# Side-chain replacements in an antibody against an AIG2-like protein

The target is a bacterial gamma-glutamylcyclotransferase AIG2-like domain-containing protein.

Target sequence: MAELLFSYGTLRQRDVQLSTFGRELNGSDDAIVGYRLGWVTITDPHVIETSGSDRHPILKSGTPEDAVDGSVFEITDAELVAADEYEVDDYQRVQVPLRSGRQAWVYVFAG

Starting antibody Fv, with heavy (HC) and light (LC) chains each numbered sequentially: VH: QVQLVQSGAEVKKPGSSVKVSCKASGGTLRKYTVSWVRQAPGQGLEYLGYINQVFDVTNYNEKFKGRVTITADKSTSTAYMELSSLRSEDTAVYYCARDRARLRAPNEGFDVWGQGTMVTVSS VL: DVVMTQSPLSLPVTLGQPASISCRSSQSVLDSNGVSSLNWFQQRPGQSPRRLIYKASNRASGVPDRFSGSGSGTDFTLKISRVEAEDVGVYYCMQNYHLPYTFGQGTKLEIK

Backbone model:
């Protein structure tokens, strides 16, 4: 069974797909409407250590005209479980409607 | 600061095996792919393969197919590379390196390397 | 396997002068998003490699701004605007687009 995972970040790059999933992902362009992309600077040393960065993109509520462009990837249930484990300290997974009308999972900053 | 600390130098006989460890100190290997690279004396760098322990993915350079096994232990933040059926041409310094492949944020790639492990294969 | 060819293999440079190293891949490493999976590493004598550049032109954290990368697809260049004594070492390009990942032969930079 295929799951849909939306990404506005580096998952769109082949090297990321290979080094994490071991394969090129089947993807297409889409967008999350009603949101805008922001950044948060993390000062908690524990969070920085586990995430490897003091800067994190976050999805912020926006106007109906706002959108975050990205790509939607077909992944397996097993791959989605692995992705949850990969993100567990920093992000949580939610399902959102996309511009295309599809439903997709996206990771949002859990802080 | 994160460091990758590798096991010590080894002297091996042809036909035997070696297992090199790579332990993260001051950090984690979760969210990272661990790669193994070797360098024969006076020579360039040669890629052996990688493991992503969270996605349960391994990939091996087919030049070493059947002789290289890469594993990881999540509980100890340690990755391992085992090379079997050793030959004199396997004499090299073996490095581990972690490669951060972030799903949603900027990714810098091979950000930390181990100190290297000299493996000498001689009769 | 993708062959990565560096030029020159030996690069004597006068302190304070620019240096340039070429890397050519036998196959394109450019993805459909316009990102080239090409990295540059520095290995100082007796040390582990150190990342300088990733994705062709992005400078790694902590790397001086005198280092820059350029190129796309198959042809890539590492430049050092003003060579310093600490820049002595061997420089490697590496592609991580095609499996197995492959390195160039290395370029040994020396001070004249």
């Amino acid at each position: 069974m295929a799951e849909l995972l939306f990404s506005y970040g580096t998952l769109r790059q082949r090297d990321v797909q290979l080094s994490t999933f071991g394969r090129e992902l089947n993807g297409s362009d889409d967008a999350i409407v009603g949101y805008r992309l922001g950044w948060v600077t993390i000062t908690d040393p524990h969070v920085i250590e586990t995430s490897g960065s003091d800067r994190h993109p976050i999805l912020k509520s926006g106007t109906p005209e706002d959108a975050v462009d990205g790509s939607v990837f077909e992944i397996t249930d097993a791959e989605l479980v692995a992705a949850d484990e990969y993100e567990v300290d920093d992000y949580q997974r939610v399902q959102v409607p996309l511009r295309s009308g599809r439903q997709a999972w996206v990771y949002v900053f859990a802080g | 600061q994160v460091q990758l600390v590798q096991s010590g130098a080894e002297v091996k006989k042809p036909g035997s095996s070696v297992k090199v460890s790579c332990k993260a100190s001051g950090g984690t290997l979760r969210k990272y792919t661990v790669s193994w690279v070797r360098q024969a004396p006076g020579q360039g760098l040669e890629y052996l393969g990688y493991i992503n322990q969270v996605f349960d993915v391994t990939n091996y350079n087919e030049k070493f197919k059947g002789r290289v096994t890469i594993t990881a232990d999540k509980s100890t933040s340690t990755a391992y590379m085992e090379l079997s059926s050793l030959r004199s041409e396997d004499t090299a310094v073996y490095y581990c390196a972690r490669d951060r492949a972030r799903l949603r944020a900027p990714n810098e790639g091979f950000d930390v390397w181990g100190q290297g492990t000299m493996v000498t294969v001689s009769s | 396997d993708v062959v990565m060819t560096q030029s020159p293999l030996s690069l004597p440079v006068t302190l304070g002068q620019p240096a340039s190293i070429s890397c050519r891949s036998s196959q394109s490493v450019l993805d459909s998003n316009g990102v080239s999976s090409l990295n540059w590493f520095q290995q100082r004598p007796g040390q582990s490699p150190r990342r300088l550049i990733y994705k062709a032109s992005n400078r790694a954290s902590g790397v001086p701004d005198r280092f820059s990368g350029s190129g796309s697809g198959t042809d890539f260049t590492l430049k050092i605007s003003r060579v310093e004594a600490e820049d002595v070492g061997v420089y490697y390009c590496m592609q991580n687009y095609h499996l197995p990942y492959t390195f160039g032969q290395g370029t040994k930079l020396e001070i004249k």

All structures and effects on binding described here are computed predictions, not measurements.

## LC K55N/Y97Q

What do two neutral amides do in CDR-L2 and CDR-L3? They are predicted to weaken binding greatly against the reference, initially the starting design. LC Lys55 forms a salt bridge with target Asp15, and LC Tyr97 rests against target Arg14. The variant cannot be placed reliably, so lost charge and packing are only likely causes.

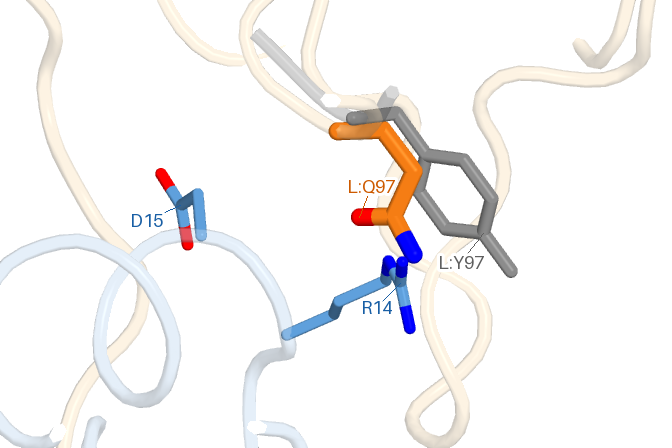
LC Y97Q overlaid on the earlier pose near target Arg14 and Asp15, with the old side chain gray, the new one orange and the target blue. Dashes in these pictures mark polar contacts in a single prediction; some don't hold up in repeat predictions, and the text doesn't count them.

## HC F55Y and LC D31F

How do new aromatics fare in CDR-H2 and CDR-L1? Predicted binding falls sharply, with no dependable pose. In the reference, HC Phe55 nestles among target Thr20, Phe21, Ala82, Ala83 and Tyr86, while LC Asp31 hydrogen-bonds to the target's Arg14 backbone. Burying a hydroxyl or losing that bond could each be costly.

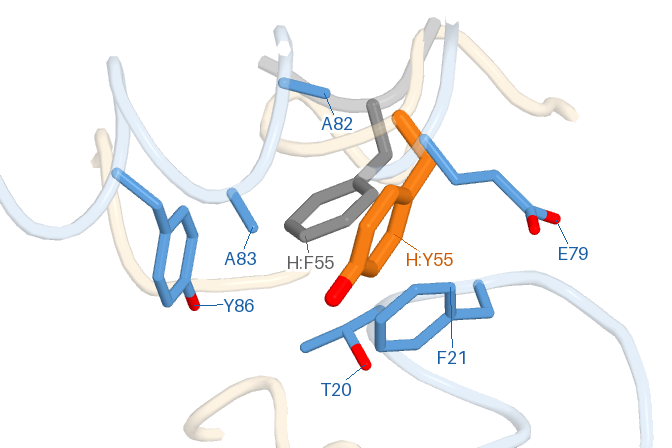
HC F55Y overlaid on the earlier pose near target Phe21, Ala82 and Tyr86.

## HC V54L/R104M

What follows from leucine in CDR-H2 and methionine in CDR-H3? Predicted binding is about unchanged. HC Leu54 still touches target Glu85 and Tyr86. HC Met104 loses arginine's hydrogen bond to target Tyr91 but adds packing against Tyr8 and Glu87, perhaps an even trade as the pose shifts.

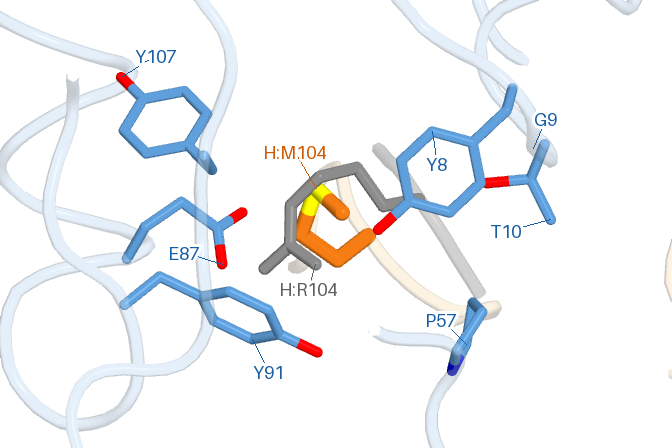
HC R104M beside target Tyr8, Glu87, Tyr91 and Tyr107.

## HC R100G/R104E

Does replacing two CDR-H3 arginines matter? Modelled binding stays level, although the pose moves. HC Gly100 gives up contact with target Ser51, while HC Glu104 exchanges target Tyr91 for hydrogen bonds to Ser7, Gly9 and Thr10. Neither positive charge appears essential.

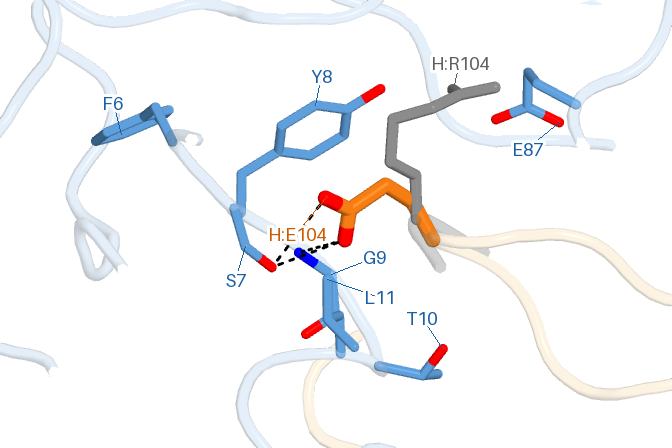
HC R104E near target Ser7, Gly9 and Thr10.

## HC A101V/R104Q

What about valine and glutamine in this loop? The pair is predicted to strengthen binding and becomes the reference. HC Val101 reaches target Thr20 as well as Val16, plausibly filling space that alanine leaves empty. HC Gln104 keeps packing against target Tyr91, and HC Leu103 gains a backbone hydrogen bond with target Thr10. Neither replacement can be credited alone.

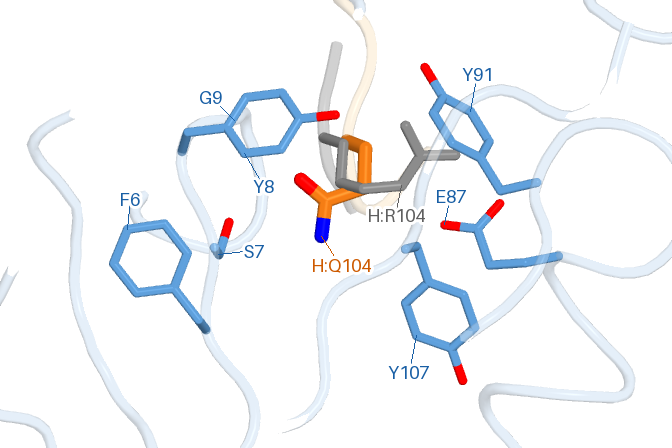
HC R104Q with target Glu87, Tyr91 and Tyr107.

## LC S37R/K55Y

What if a positive charge moves from CDR-L2 to CDR-L1? Binding is predicted to weaken. LC Arg37 takes over the salt bridge to target Asp15, but LC Tyr55 finds no lasting partner. Two CDR-H3 hydrogen bonds to target Thr10 also disappear, suggesting that the disturbance spreads.

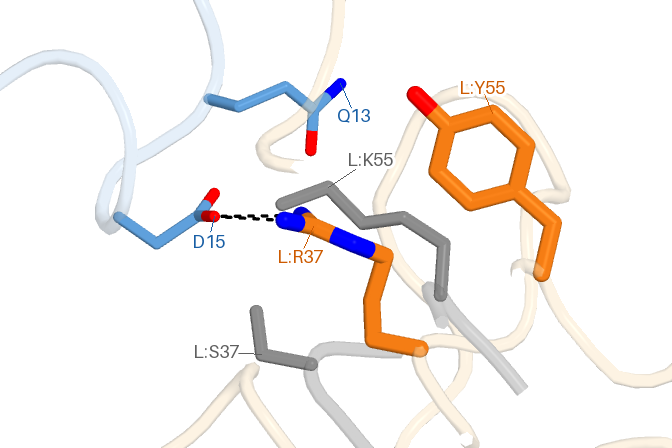
LC S37R/K55Y beside target Gln13 and Asp15.

## HC R100A

How does shortening this CDR-H3 arginine play out? It strengthens predicted binding and is carried forward. Both side chains only graze the target, so local contacts explain little. Elsewhere, HC Lys31 gains packing against target Ser51 and Tyr86, and HC Val101 against target Ser19, so the benefit may be indirect.

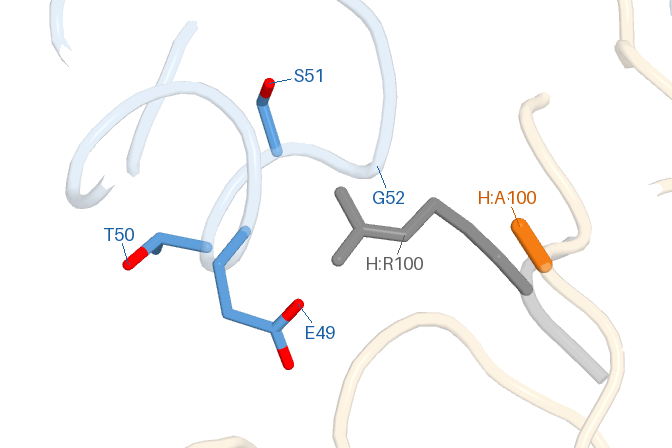
HC R100A near target Thr50, Ser51 and Gly52.

## HC V54I

Does one more carbon in CDR-H2 make a difference? Computed binding holds steady, and the reference stays. HC Ile54 meets the same target residues as valine, Glu85 and Tyr86, and finds no new partner.

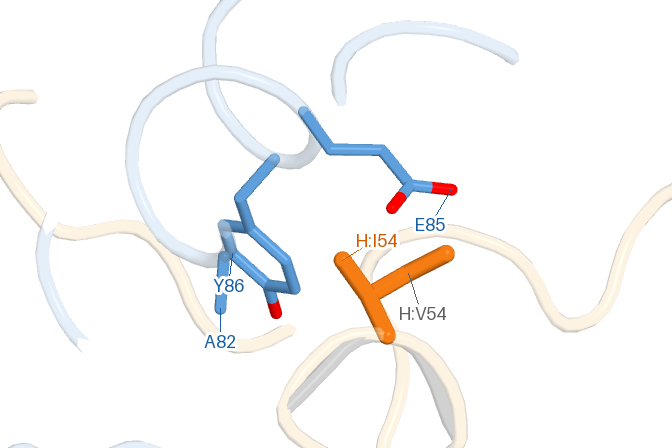
HC V54I with target Ala82, Glu85 and Tyr86.

## HC A100R/L103F

What happens when two CDR-H3 side chains grow? The variant is predicted to bind more weakly. HC Arg100 hydrogen-bonds to target Ser51, and HC Phe103 adds target Phe21, Ala83 and Tyr107 to leucine's contacts. However, HC Thr28, Lys31 and Val57 each lose a contact, so the added bulk may unsettle neighboring loops.

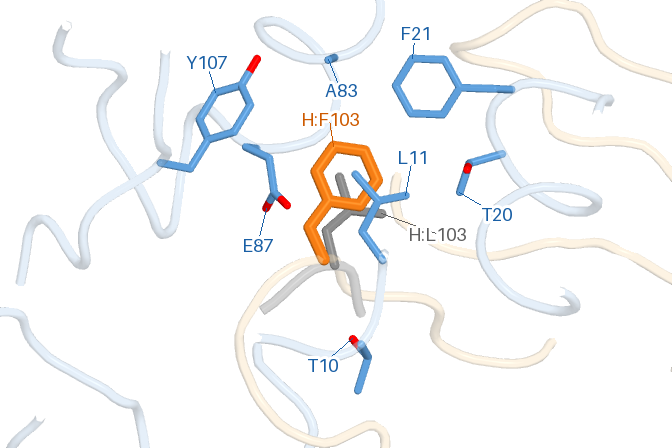
HC L103F among target Leu11, Phe21, Ala83 and Tyr107.

## HC F55D/A105L

How do aspartate in CDR-H2 and leucine in CDR-H3 compare with the reference? They weaken predicted binding severely, leaving no trustworthy pose. A carboxylate probably suits the largely nonpolar site of HC Phe55 poorly. Leucine might also disturb the backbone bond from HC Ala105 to target Thr10.

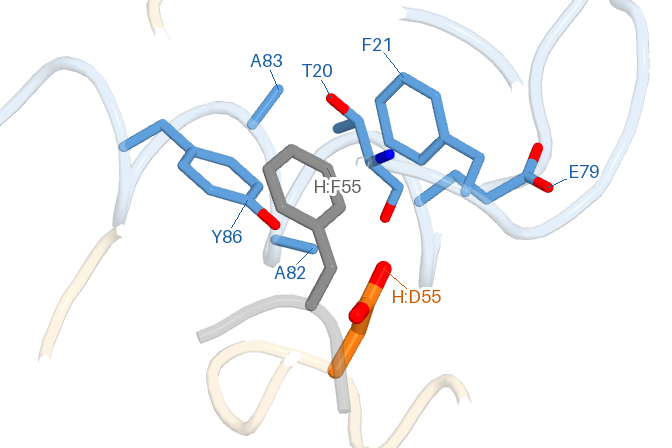
HC F55D near target Phe21, Ala82, Ala83 and Tyr86.

## HC T28K/V101Y

What comes of lysine in CDR-H1 with tyrosine in CDR-H3? Much weaker binding is predicted. HC Lys28 trades a backbone bond to target Glu49 for a salt bridge with Asp89. HC Tyr101 hydrogen-bonds to target Asp15, but both it and HC Leu103 lose target Thr20. The ring may be too large for valine's space.

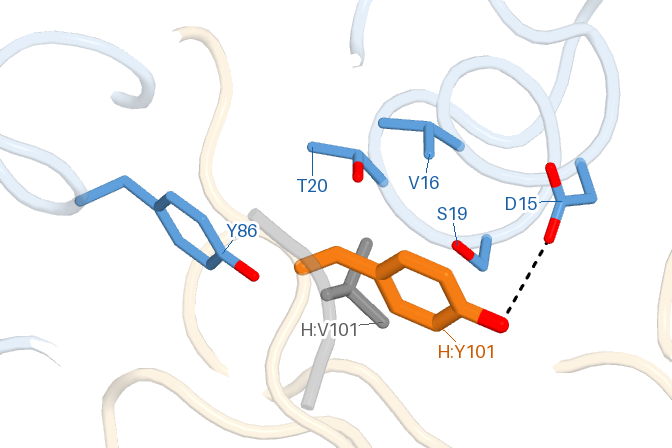
HC V101Y beside target Asp15, Val16, Ser19 and Thr20.

## HC N52Y/L103F

What if CDR-H2 and CDR-H3 each gain a ring? Modelled binding drops steeply, and the pose is uncertain. Tyrosine removes the HC Asn52 amide that bonds to the target's Ser19 backbone, while phenylalanine enlarges the already enclosed HC Leu103. Crowding at either site is plausible.

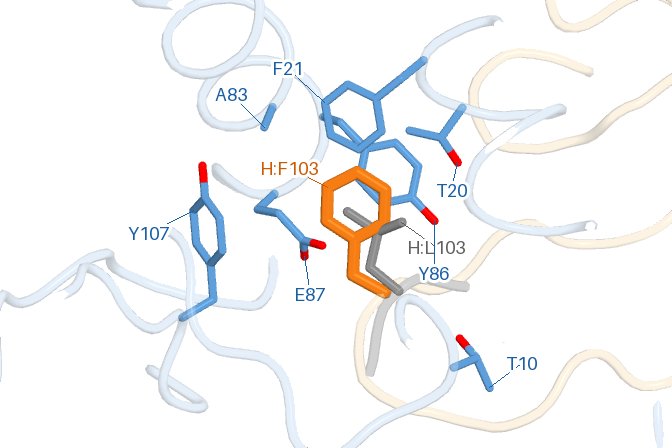
HC L103F near target Thr20, Phe21 and Tyr86.

## HC Q104L/A105F

How does a more hydrophobic CDR-H3 fare? It is predicted to weaken binding. HC Phe105 gains packing against target Ser53, His56 and Pro57, but HC Leu104 loses glutamine's hydrogen bonds to target Thr10 and Glu87. The added packing apparently fails to offset losses here and nearby.

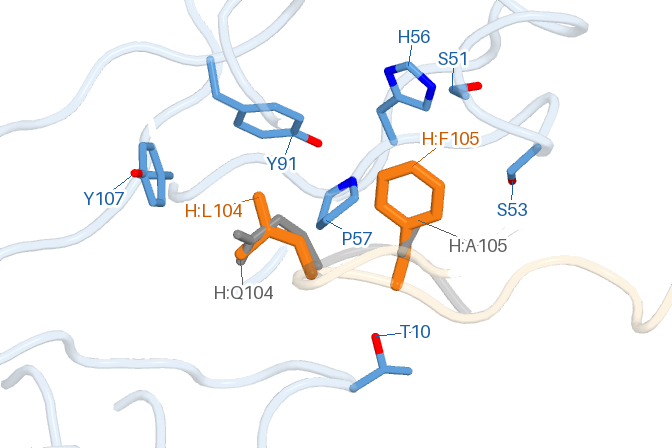
HC Q104L/A105F with target Thr10, His56, Pro57 and Tyr91.

## HC F55R/L103I

What results from arginine in CDR-H2 and isoleucine in CDR-H3? Predicted binding is far weaker. Of phenylalanine's five target partners, HC Arg55 retains only Ala82, whereas HC Ile103 preserves the backbone bonds to target Thr10 and Leu11. The missing ring is the likelier cause.

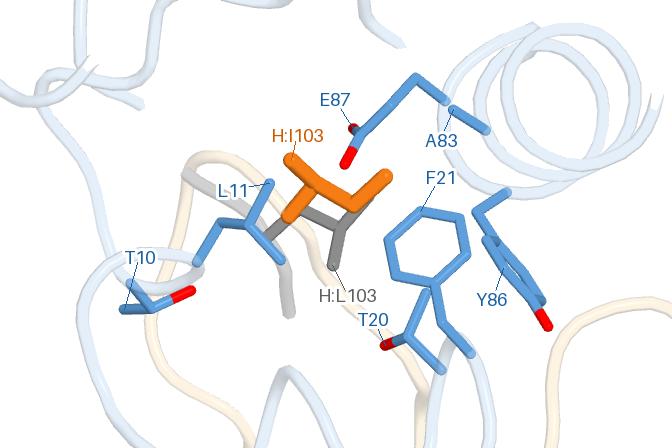
HC L103I among target Thr10, Leu11, Ala83 and Glu87.

## HC A100R/E108H

What does restoring arginine do alongside a new CDR-H3 histidine? Together they are predicted to strengthen binding, and this variant becomes the reference. HC Glu108 lies near the like-charged target Asp54. Histidine presumably relieves that repulsion, and it hydrogen-bonds to the target backbone at Ile48 and Gly52. HC Arg100 reaches the backbone of target Tyr86, so either replacement may contribute.

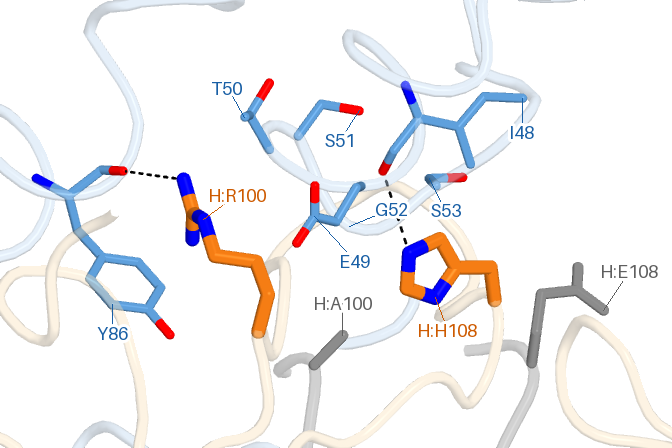
HC A100R/E108H with target Ile48, Gly52, Ser53 and Tyr86.

## HC F55M

How does methionine compare with phenylalanine in CDR-H2? This replacement alone is predicted to weaken binding greatly. HC Met55 keeps target Phe21 and Ala82 and adds Glu79, but loses Thr20, Ala83 and Tyr86. The patch seems to need a broad, flat shape as well as hydrophobicity.

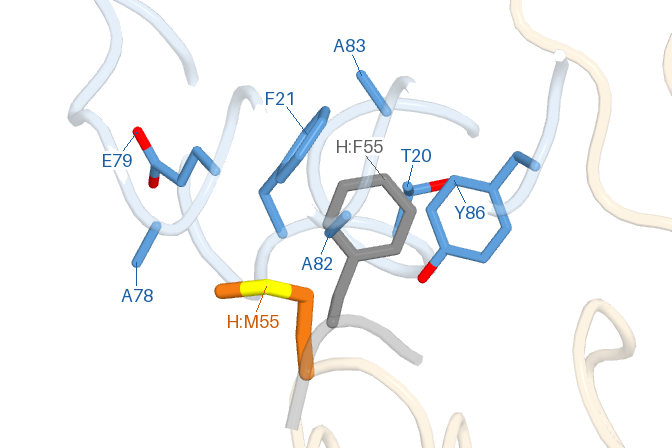
HC F55M beside target Phe21, Glu79, Ala82 and Tyr86.

## HC L103I

Does moving a side-chain branch in CDR-H3 matter? Predicted binding is essentially the same, so leucine stays. HC Ile103 keeps the backbone bonds and most packing, exchanging target Phe21 for Tyr107. Similar size and chemistry probably explain the tolerance.

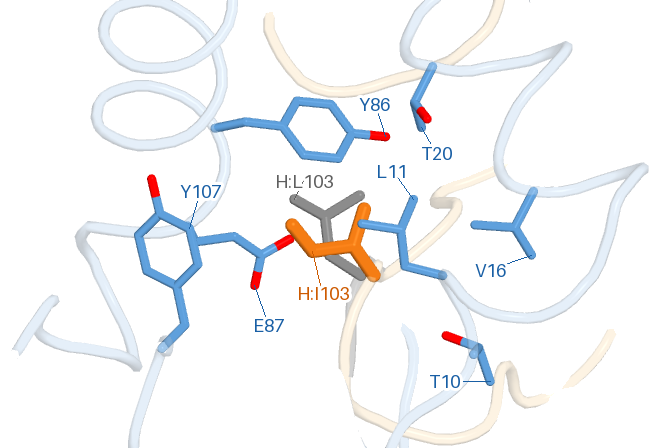
HC L103I with target Thr10, Leu11, Tyr86 and Tyr107.

## HC A101V/R104Q/E108H

The best design overall carries these three replacements and is predicted to bind far more strongly than the starting antibody.

Final sequence: VH: QVQLVQSGAEVKKPGSSVKVSCKASGGTLRKYTVSWVRQAPGQGLEYLGYINQVFDVTNYNEKFKGRVTITADKSTSTAYMELSSLRSEDTAVYYCARDRVRLQAPNHGFDVWGQGTMVTVSS VL: DVVMTQSPLSLPVTLGQPASISCRSSQSVLDSNGVSSLNWFQQRPGQSPRRLIYKASNRASGVPDRFSGSGSGTDFTLKISRVEAEDVGVYYCMQNYHLPYTFGQGTKLEIK

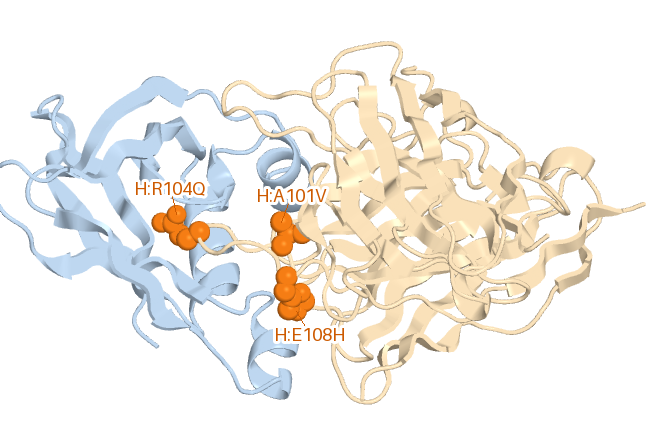
The final complex, with the target pale blue, the binder pale orange and the HC A101V/R104Q/E108H side chains as orange spheres.

## What this target wants from a binder

The predictions favor phenylalanine at HC 55, spanning the target patch around Phe21 and Tyr86. In CDR-H3, they favor a compact valine at HC 101 and leucine or isoleucine at HC 103, whose backbone pairs with target Thr10 and Leu11. Glutamine at HC 104 and histidine in place of an acid at HC 108 also fit, though these, like the valine, bring gains only within paired replacements. HC 54 accepts several aliphatic side chains, HC 104 tolerates varied chemistry, and the preference at HC 100 appears to depend on its neighbors.

The models also favor keeping the polar contacts of HC Asn52, LC Asp31 and LC Lys55, and the packing of LC Tyr97, although each is changed only in combination. Paired replacements likewise argue against aromatic bulk at HC 52, 101, 103 and 105. The clearest thing to avoid is replacing HC Phe55: every variant that does so has much weaker predicted binding.